Mutating a minibinder against a bacterial MmcQ/YjbR family protein

The target is a bacterial DNA-binding protein of the MmcQ/YjbR family, or possibly one domain of it. Its site spans strands and loops bearing aromatic, aliphatic and positively charged side chains.

Target sequence: MTPATFNAFCRALPATTHVVQWGGAHVWKVGGKVFAIGGWSDDGAGITFKVSDIAYELLKDRPGLRPAPYLASRGLKWIQHFGKPGLPAAELKDYLRQSHTIVAQGLSRKKRMELGLELPAQQKRGEAGSSVARLRP

The starting binder has 87 residues and three helices: GEDEVQDRLAALFMRSFFDTDIDTPEEQARAAHTVLSAMERAFEEYPDSPGLKEQARDLSLAIRFMLRDDPEIVRRVDAFLARIAAN

All structures here are computed, and every verdict on binding comes from a predicted score for the interface, not from measurement. Mutations are always in the binder, and each is made on the running best, initially the starting design.

1. Problem: How does F18I/M66W, in helices 1 and 3, compare with the start? Solution: It is predicted to bind far more weakly. Binder Phe18 lies against target Trp22, Val34, Ile37, Leu71 and Trp78, with a backbone hydrogen bond to Val34. Isoleucine loses Ile37, Trp78 and that bond. Binder Trp66 adds target Trp40 and Tyr70 to methionine's contact with Trp22, but the pair still fares badly.

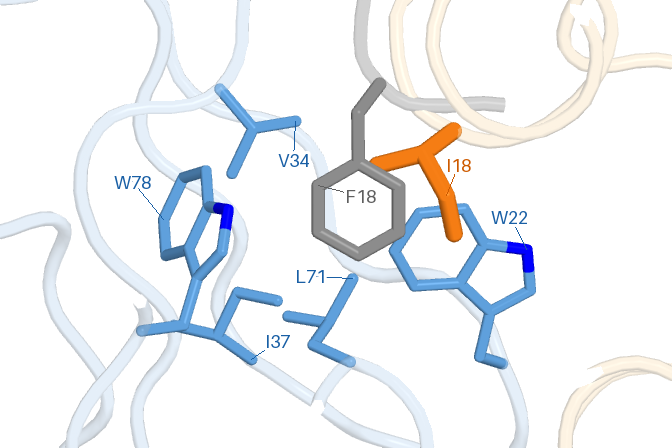
F18I beside target Trp22, Val34, Ile37, Leu71 and Trp78, with the old side chain gray, the new one orange and target residues blue. In every panel, a dashed line is a polar contact in that particular model; the text counts only contacts that most of the models share.

2. Problem: What follows from F18V/Q28A, in helices 1 and 2? Solution: Predicted affinity decreases sharply. No reliable binding arrangement emerges. Valine is much smaller than phenylalanine, and alanine cannot make binder Gln28's hydrogen bonds to target Gln21 and Trp22, so either mutation could be responsible.

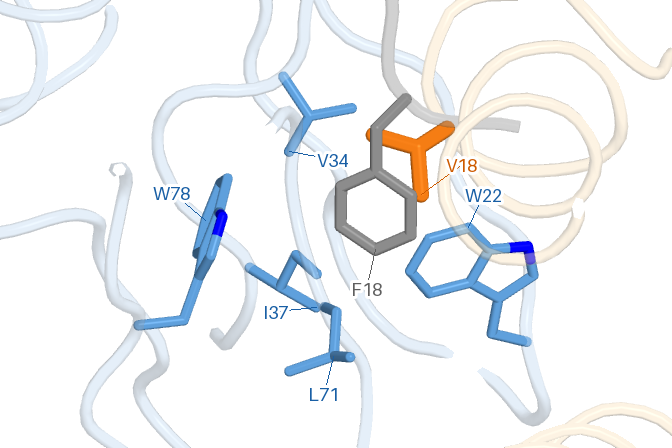
F18V with target Trp22, Val34, Ile37, Leu71 and Trp78.

3. Problem: What does M14E do in helix 1? Solution: This variant is predicted to bind more tightly and becomes the running best. Methionine rests against target Leu76 and Trp78. Glutamate keeps the Leu76 contact, hydrogen-bonds to Trp78 and forms a salt bridge with target Lys50. Satisfying these polar partners probably outweighs losses elsewhere, including binder Asp3's salt bridge to target Arg74.

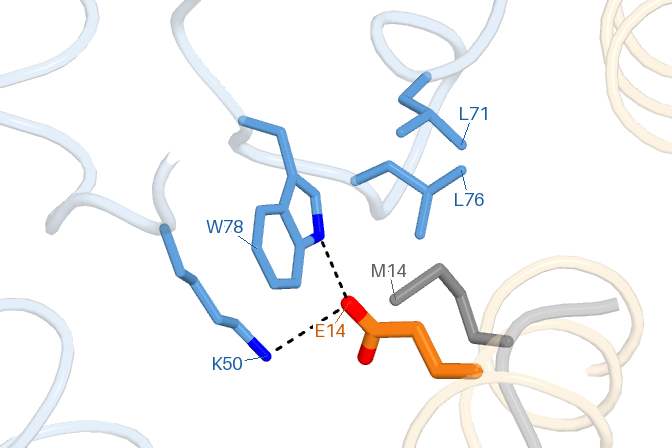
M14E with target Lys50, Leu71, Leu76 and Trp78.

4. Problem: How does L59M/A62R fare in helix 3? Solution: It is inferior by the score. Position 59 only grazes the target with either side chain, and binder Arg62 meets target Tyr70 as alanine does. Binder Phe18 loses a contact with target Trp40 present in the running best. Crowding by arginine is possible, but the contacts give no clear explanation.

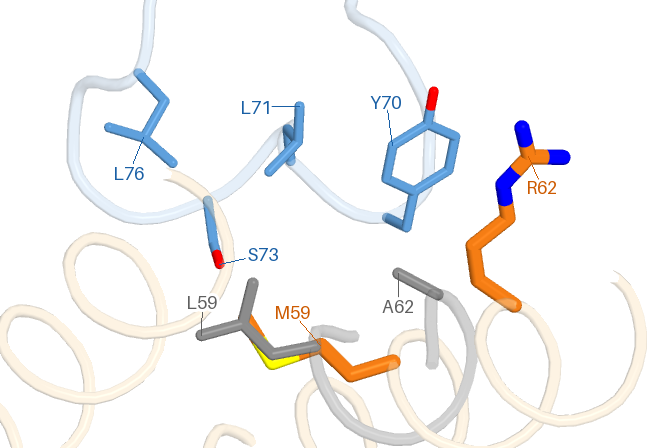
A62R and L59M with target Tyr70, Leu71, Ser73 and Leu76.

5. Problem: What is the effect of F18L/Q55R, in helices 1 and 3? Solution: Predicted affinity decreases. Binder Leu18 preserves the backbone bond to target Val34 but misses Ile37 and Trp40, suggesting that it fills the hydrophobic pocket less fully. Binder position 55 also trades contact with target Ser73 for a hydrogen bond to the Ala72 backbone.

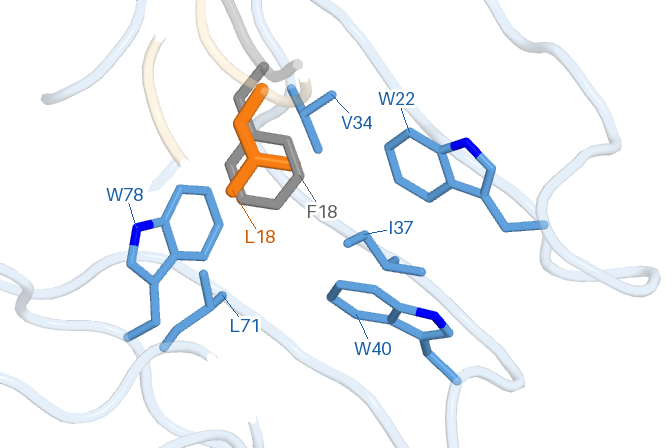
F18L with target Trp22, Val34, Ile37, Trp40, Leu71 and Trp78.

6. Problem: Where does F18G/I22L, in helix 1 and the following loop, stand? Solution: It is far inferior by the score. The binder cannot be placed with confidence. Glycine removes the ring and favors helices poorly, a likelier cause than the conservative mutation of binder Ile22, which bonds to target Gln21 through its backbone.

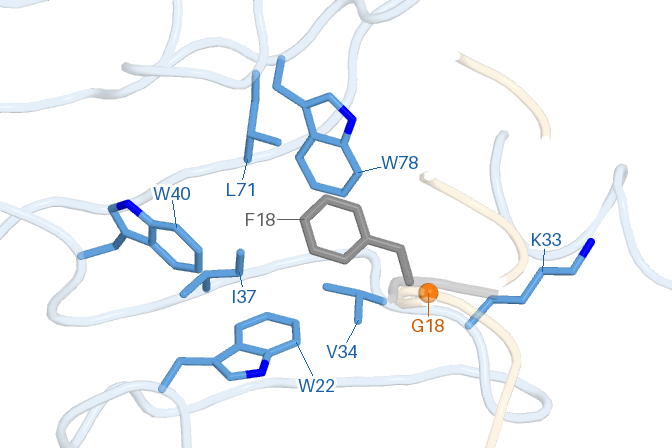
F18G with target Trp22, Val34, Ile37, Trp40, Leu71 and Trp78.

7. Problem: What happens with D21T/A62F, in that loop and helix 3? Solution: The variant is predicted to bind much more weakly. Binder Thr21 gives up aspartate's salt bridge to target Lys29 and its contact with Gly32. Binder Phe62 reaches beyond target Tyr70 to Trp22, Trp40 and Leu71, while binder Glu14 loses its bond to target Trp78. The added bulk may disturb existing interactions.

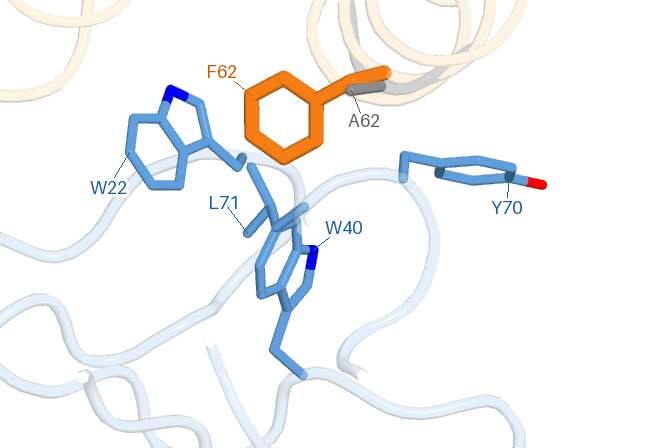
A62F with target Trp22, Trp40, Tyr70 and Leu71.

8. Problem: How does D7E/E54R, in helices 1 and 3, compare? Solution: Predicted affinity increases, and both mutations join the running best. Binder Glu7 lies against target Arg74 in place of aspartate's salt bridge, while binder Asp3 regains its bridge to that arginine. Position 54 has no lasting target contact before or after. The rearrangement around Arg74 may help, but neither mutation is tested alone.

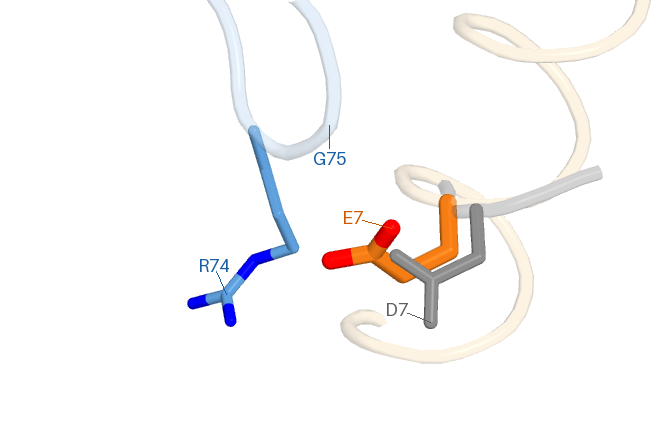
D7E with target Arg74 and Gly75.

9. Problem: What does A10W do in helix 1? Solution: Predicted affinity decreases greatly. Alanine sits against target Gly75 and Leu76, whereas tryptophan lies along Tyr70, Ala72 and Ser73, and binder Asp3 loses its bridge to target Arg74. The large ring probably prevents the helix from nestling against this target loop.

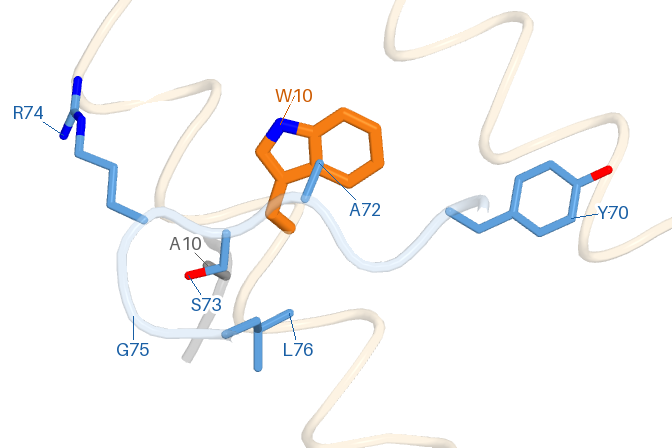
A10W with target Tyr70, Ala72, Ser73, Arg74, Gly75 and Leu76.

10. Problem: How does E14D/L61T, in helices 1 and 3, fare? Solution: It is predicted to bind more weakly. Binder Asp14 retains glutamate's partners, and binder Thr61 still touches target Tyr70. Elsewhere, binder Phe18 loses target Ile37, and binder Arg68 no longer rests against target Gly23. The shorter side chains may shift the fit.

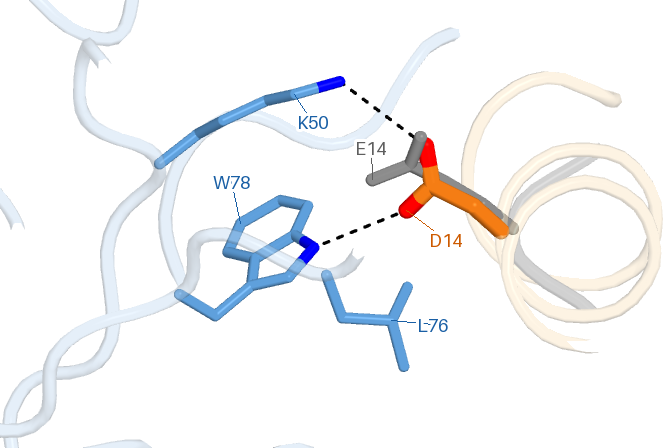
E14D with target Lys50, Leu76 and Trp78.

11. Problem: What comes of D19G/L61D, in helices 1 and 3? Solution: The score rates it inferior. Binder Gly19 nearly loses aspartate's contact with target Lys33, and binder Asp61 only brushes target Tyr70, from which binder Asp58 also withdraws. A small charged group probably covers that ring less well than leucine, though the glycine may contribute.

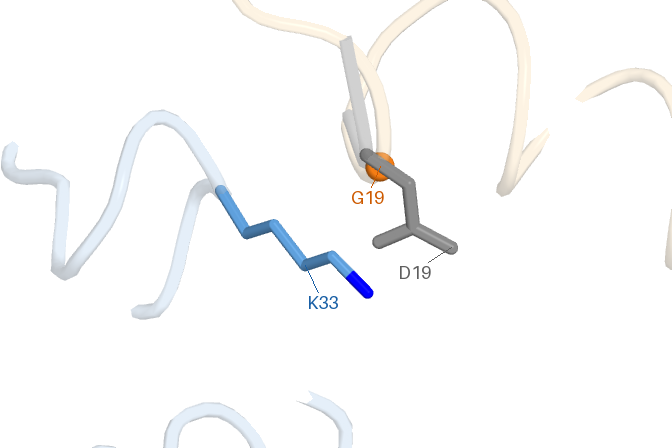
D19G with target Lys33.

12. Problem: What is the effect of Q28N/A42L in helix 2? Solution: The variant is superior by the score, so the running best takes both mutations. Binder Gln28 by now hydrogen-bonds only to target Trp22, whereas the shorter asparagine also engages Gln21. Binder Asp23 exchanges its bridge to target Lys29 for contact with Val19. The extra hydrogen bond is a plausible cause, although position 42, without stable target contact either way, could act indirectly.

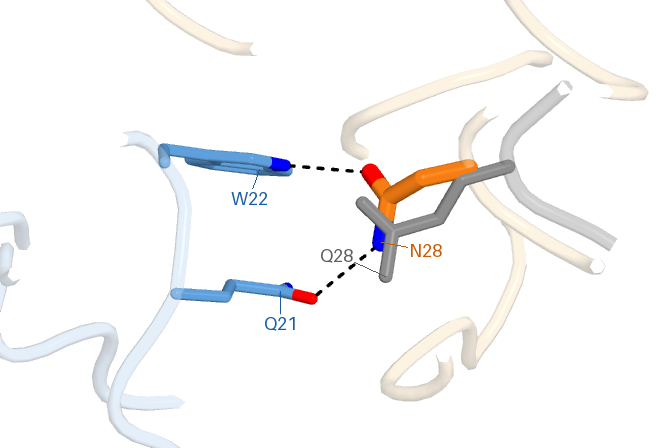
Q28N with target Gln21 and Trp22.

13. Problem: What follows from F17Y/F65R, in helices 1 and 3? Solution: It is predicted to bind far more weakly. The binder docks differently, with its Tyr17 against target Ala25 and Ile37 instead of phenylalanine's partner, Trp22. Binder Phe65 covers target Trp40 and Ser41, but arginine finds no lasting partner. Making these two positions more polar may undermine the original arrangement.

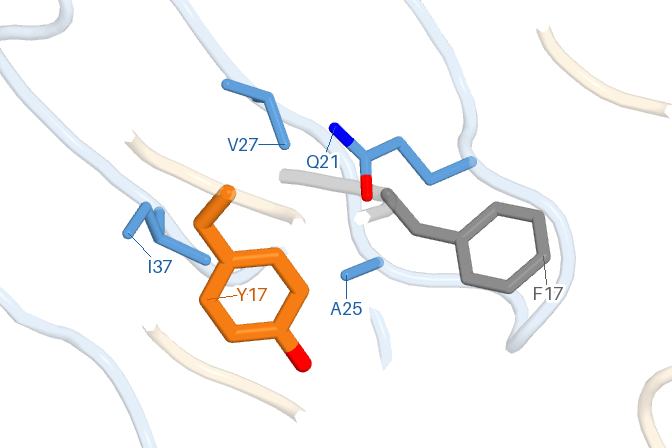
F17Y with target Gln21, Ala25, Val27 and Ile37, the old binder laid onto the new pose.

14. Problem: How does D23E/F65K, in the first loop and helix 3, compare? Solution: Predicted affinity decreases steeply. The model finds no dependable placement. Binder Asp23, beside target Val19, merely lengthens, while Phe65 again yields to a positive charge. This suggests that target Trp40 prefers a hydrophobic neighbor, although position 65 is never mutated alone.

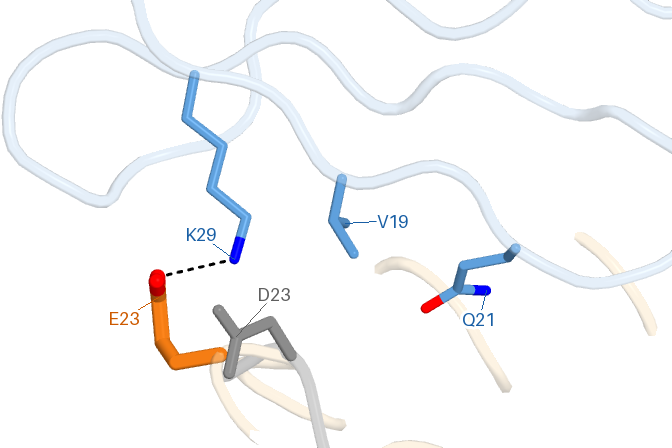
D23E with target Val19, Gln21 and Lys29.

15. Problem: What happens with F18E/L61Y, in helices 1 and 3? Solution: By the score it is greatly inferior. The complex is too uncertain to assign contacts. Burying glutamate in the hydrophobic pocket should be costly, and the larger binder Tyr61 might also fit poorly beside target Tyr70.

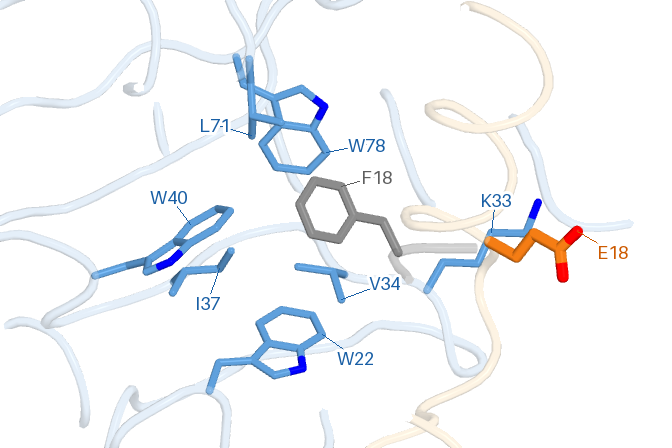
F18E with target Trp22, Val34, Ile37, Trp40, Leu71 and Trp78, the variant laid onto the earlier design's pose.

16. Problem: What does D58N do in helix 3? Solution: Predicted affinity is about the same, and the running best keeps aspartate. Both side chains lie against target Tyr70 and are similar in shape, so the charge appears to matter little here.

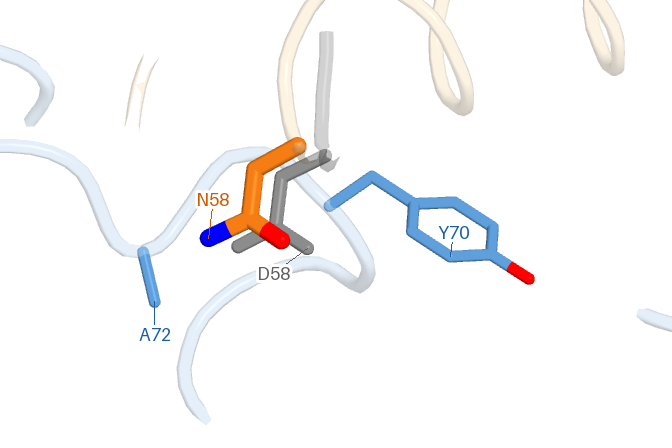
D58N with target Tyr70 and Ala72.

17. Problem: Where does N28T/R68L, in helix 2 and a later loop, stand? Solution: The variant is predicted to bind much more weakly. Binder Thr28 keeps the hydrogen bond to target Trp22 but loses Gln21, and leucine cannot replace binder Arg68's bond to the backbone of target Gly23. Binder Phe18 and Phe65 both leave target Trp40, so these polar links may help position the hydrophobic ones.

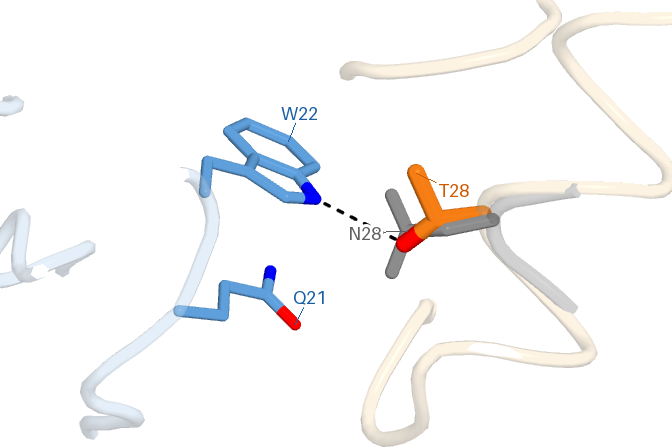
N28T with target Gln21 and Trp22.

18. Problem: How does F18Y fare in helix 1? Solution: Predicted affinity decreases. Tyrosine keeps all of phenylalanine's target partners except Trp40. In helix 3, binder Asp58 and Leu61 leave target Tyr70, though Leu59 reaches it, and binder Phe65 leaves Trp40. The pocket seems to accommodate the added hydroxyl only by shifting neighboring contacts.

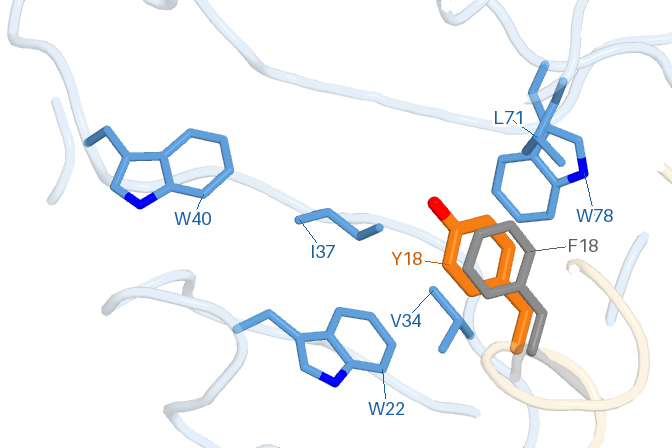
F18Y with target Trp22, Val34, Ile37, Trp40, Leu71 and Trp78.

19. Problem: What comes of E7R/D21G, in helix 1 and the following loop? Solution: It is inferior by the score. In the current running best, binder Glu7 forms a salt bridge with target Arg74, whereas arginine puts two positive charges together. Binder Gly21 bonds to the backbone of target Gly32 but forfeits the bridge to Lys29. Either loss of charge pairing could explain the result.

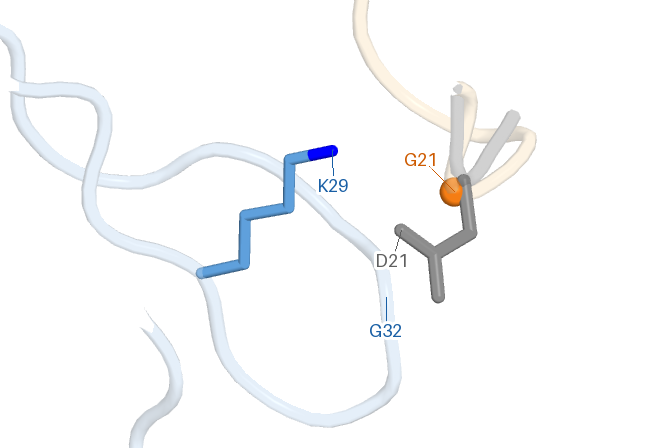
D21G with target Lys29 and Gly32.

The overall best is variant 12, carrying D7E/M14E/Q28N/A42L/E54R. It is predicted to bind far more tightly than the start, with a confidently modelled interface.

Final sequence: GEDEVQERLAALFERSFFDTDIDTPEENARAAHTVLSAMERLFEEYPDSPGLKRQARDLSLAIRFMLRDDPEIVRRVDAFLARIAAN

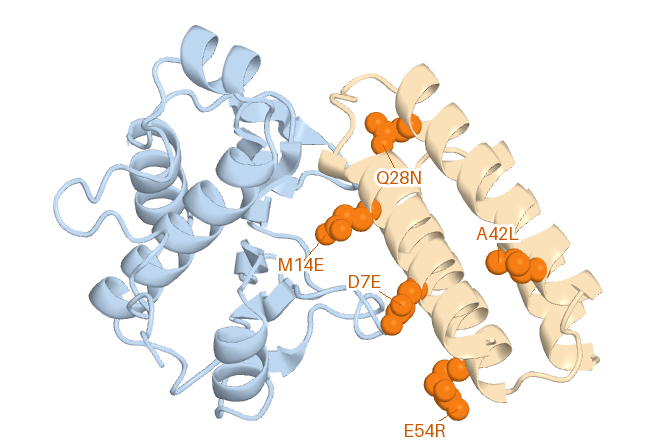
The final complex, with the target pale blue, the binder pale orange and side chains that differ from the start as orange spheres.

The predictions favor a hydrophobic center ringed by matched polar groups. Binder Phe18 fills the pocket of target Trp22, Val34, Ile37, Trp40, Leu71 and Trp78. Every variant replacing it scores lower, although only tyrosine is tested alone. Binder Phe17 and Phe65 extend the aromatic contact to target Trp22 and Trp40, while binder Leu61 and Ala62 cover target Tyr70.

Around this center, the clearest predicted gain comes from binder Glu14, which pairs with target Lys50 and Trp78. With less direct evidence, the predictions favor acids at binder positions 3 and 7 for target Arg74 and at 21 for target Lys29. They also favor binder Asn28 for target Gln21 and Trp22, and binder Arg68 for the backbone of target Gly23.

They argue against bulk at binder position 10 and probably 62, charge at 18, 61 or 65, and a positive group facing target Arg74. More contacts from one enlarged side chain need not raise predicted affinity when its neighbors lose theirs.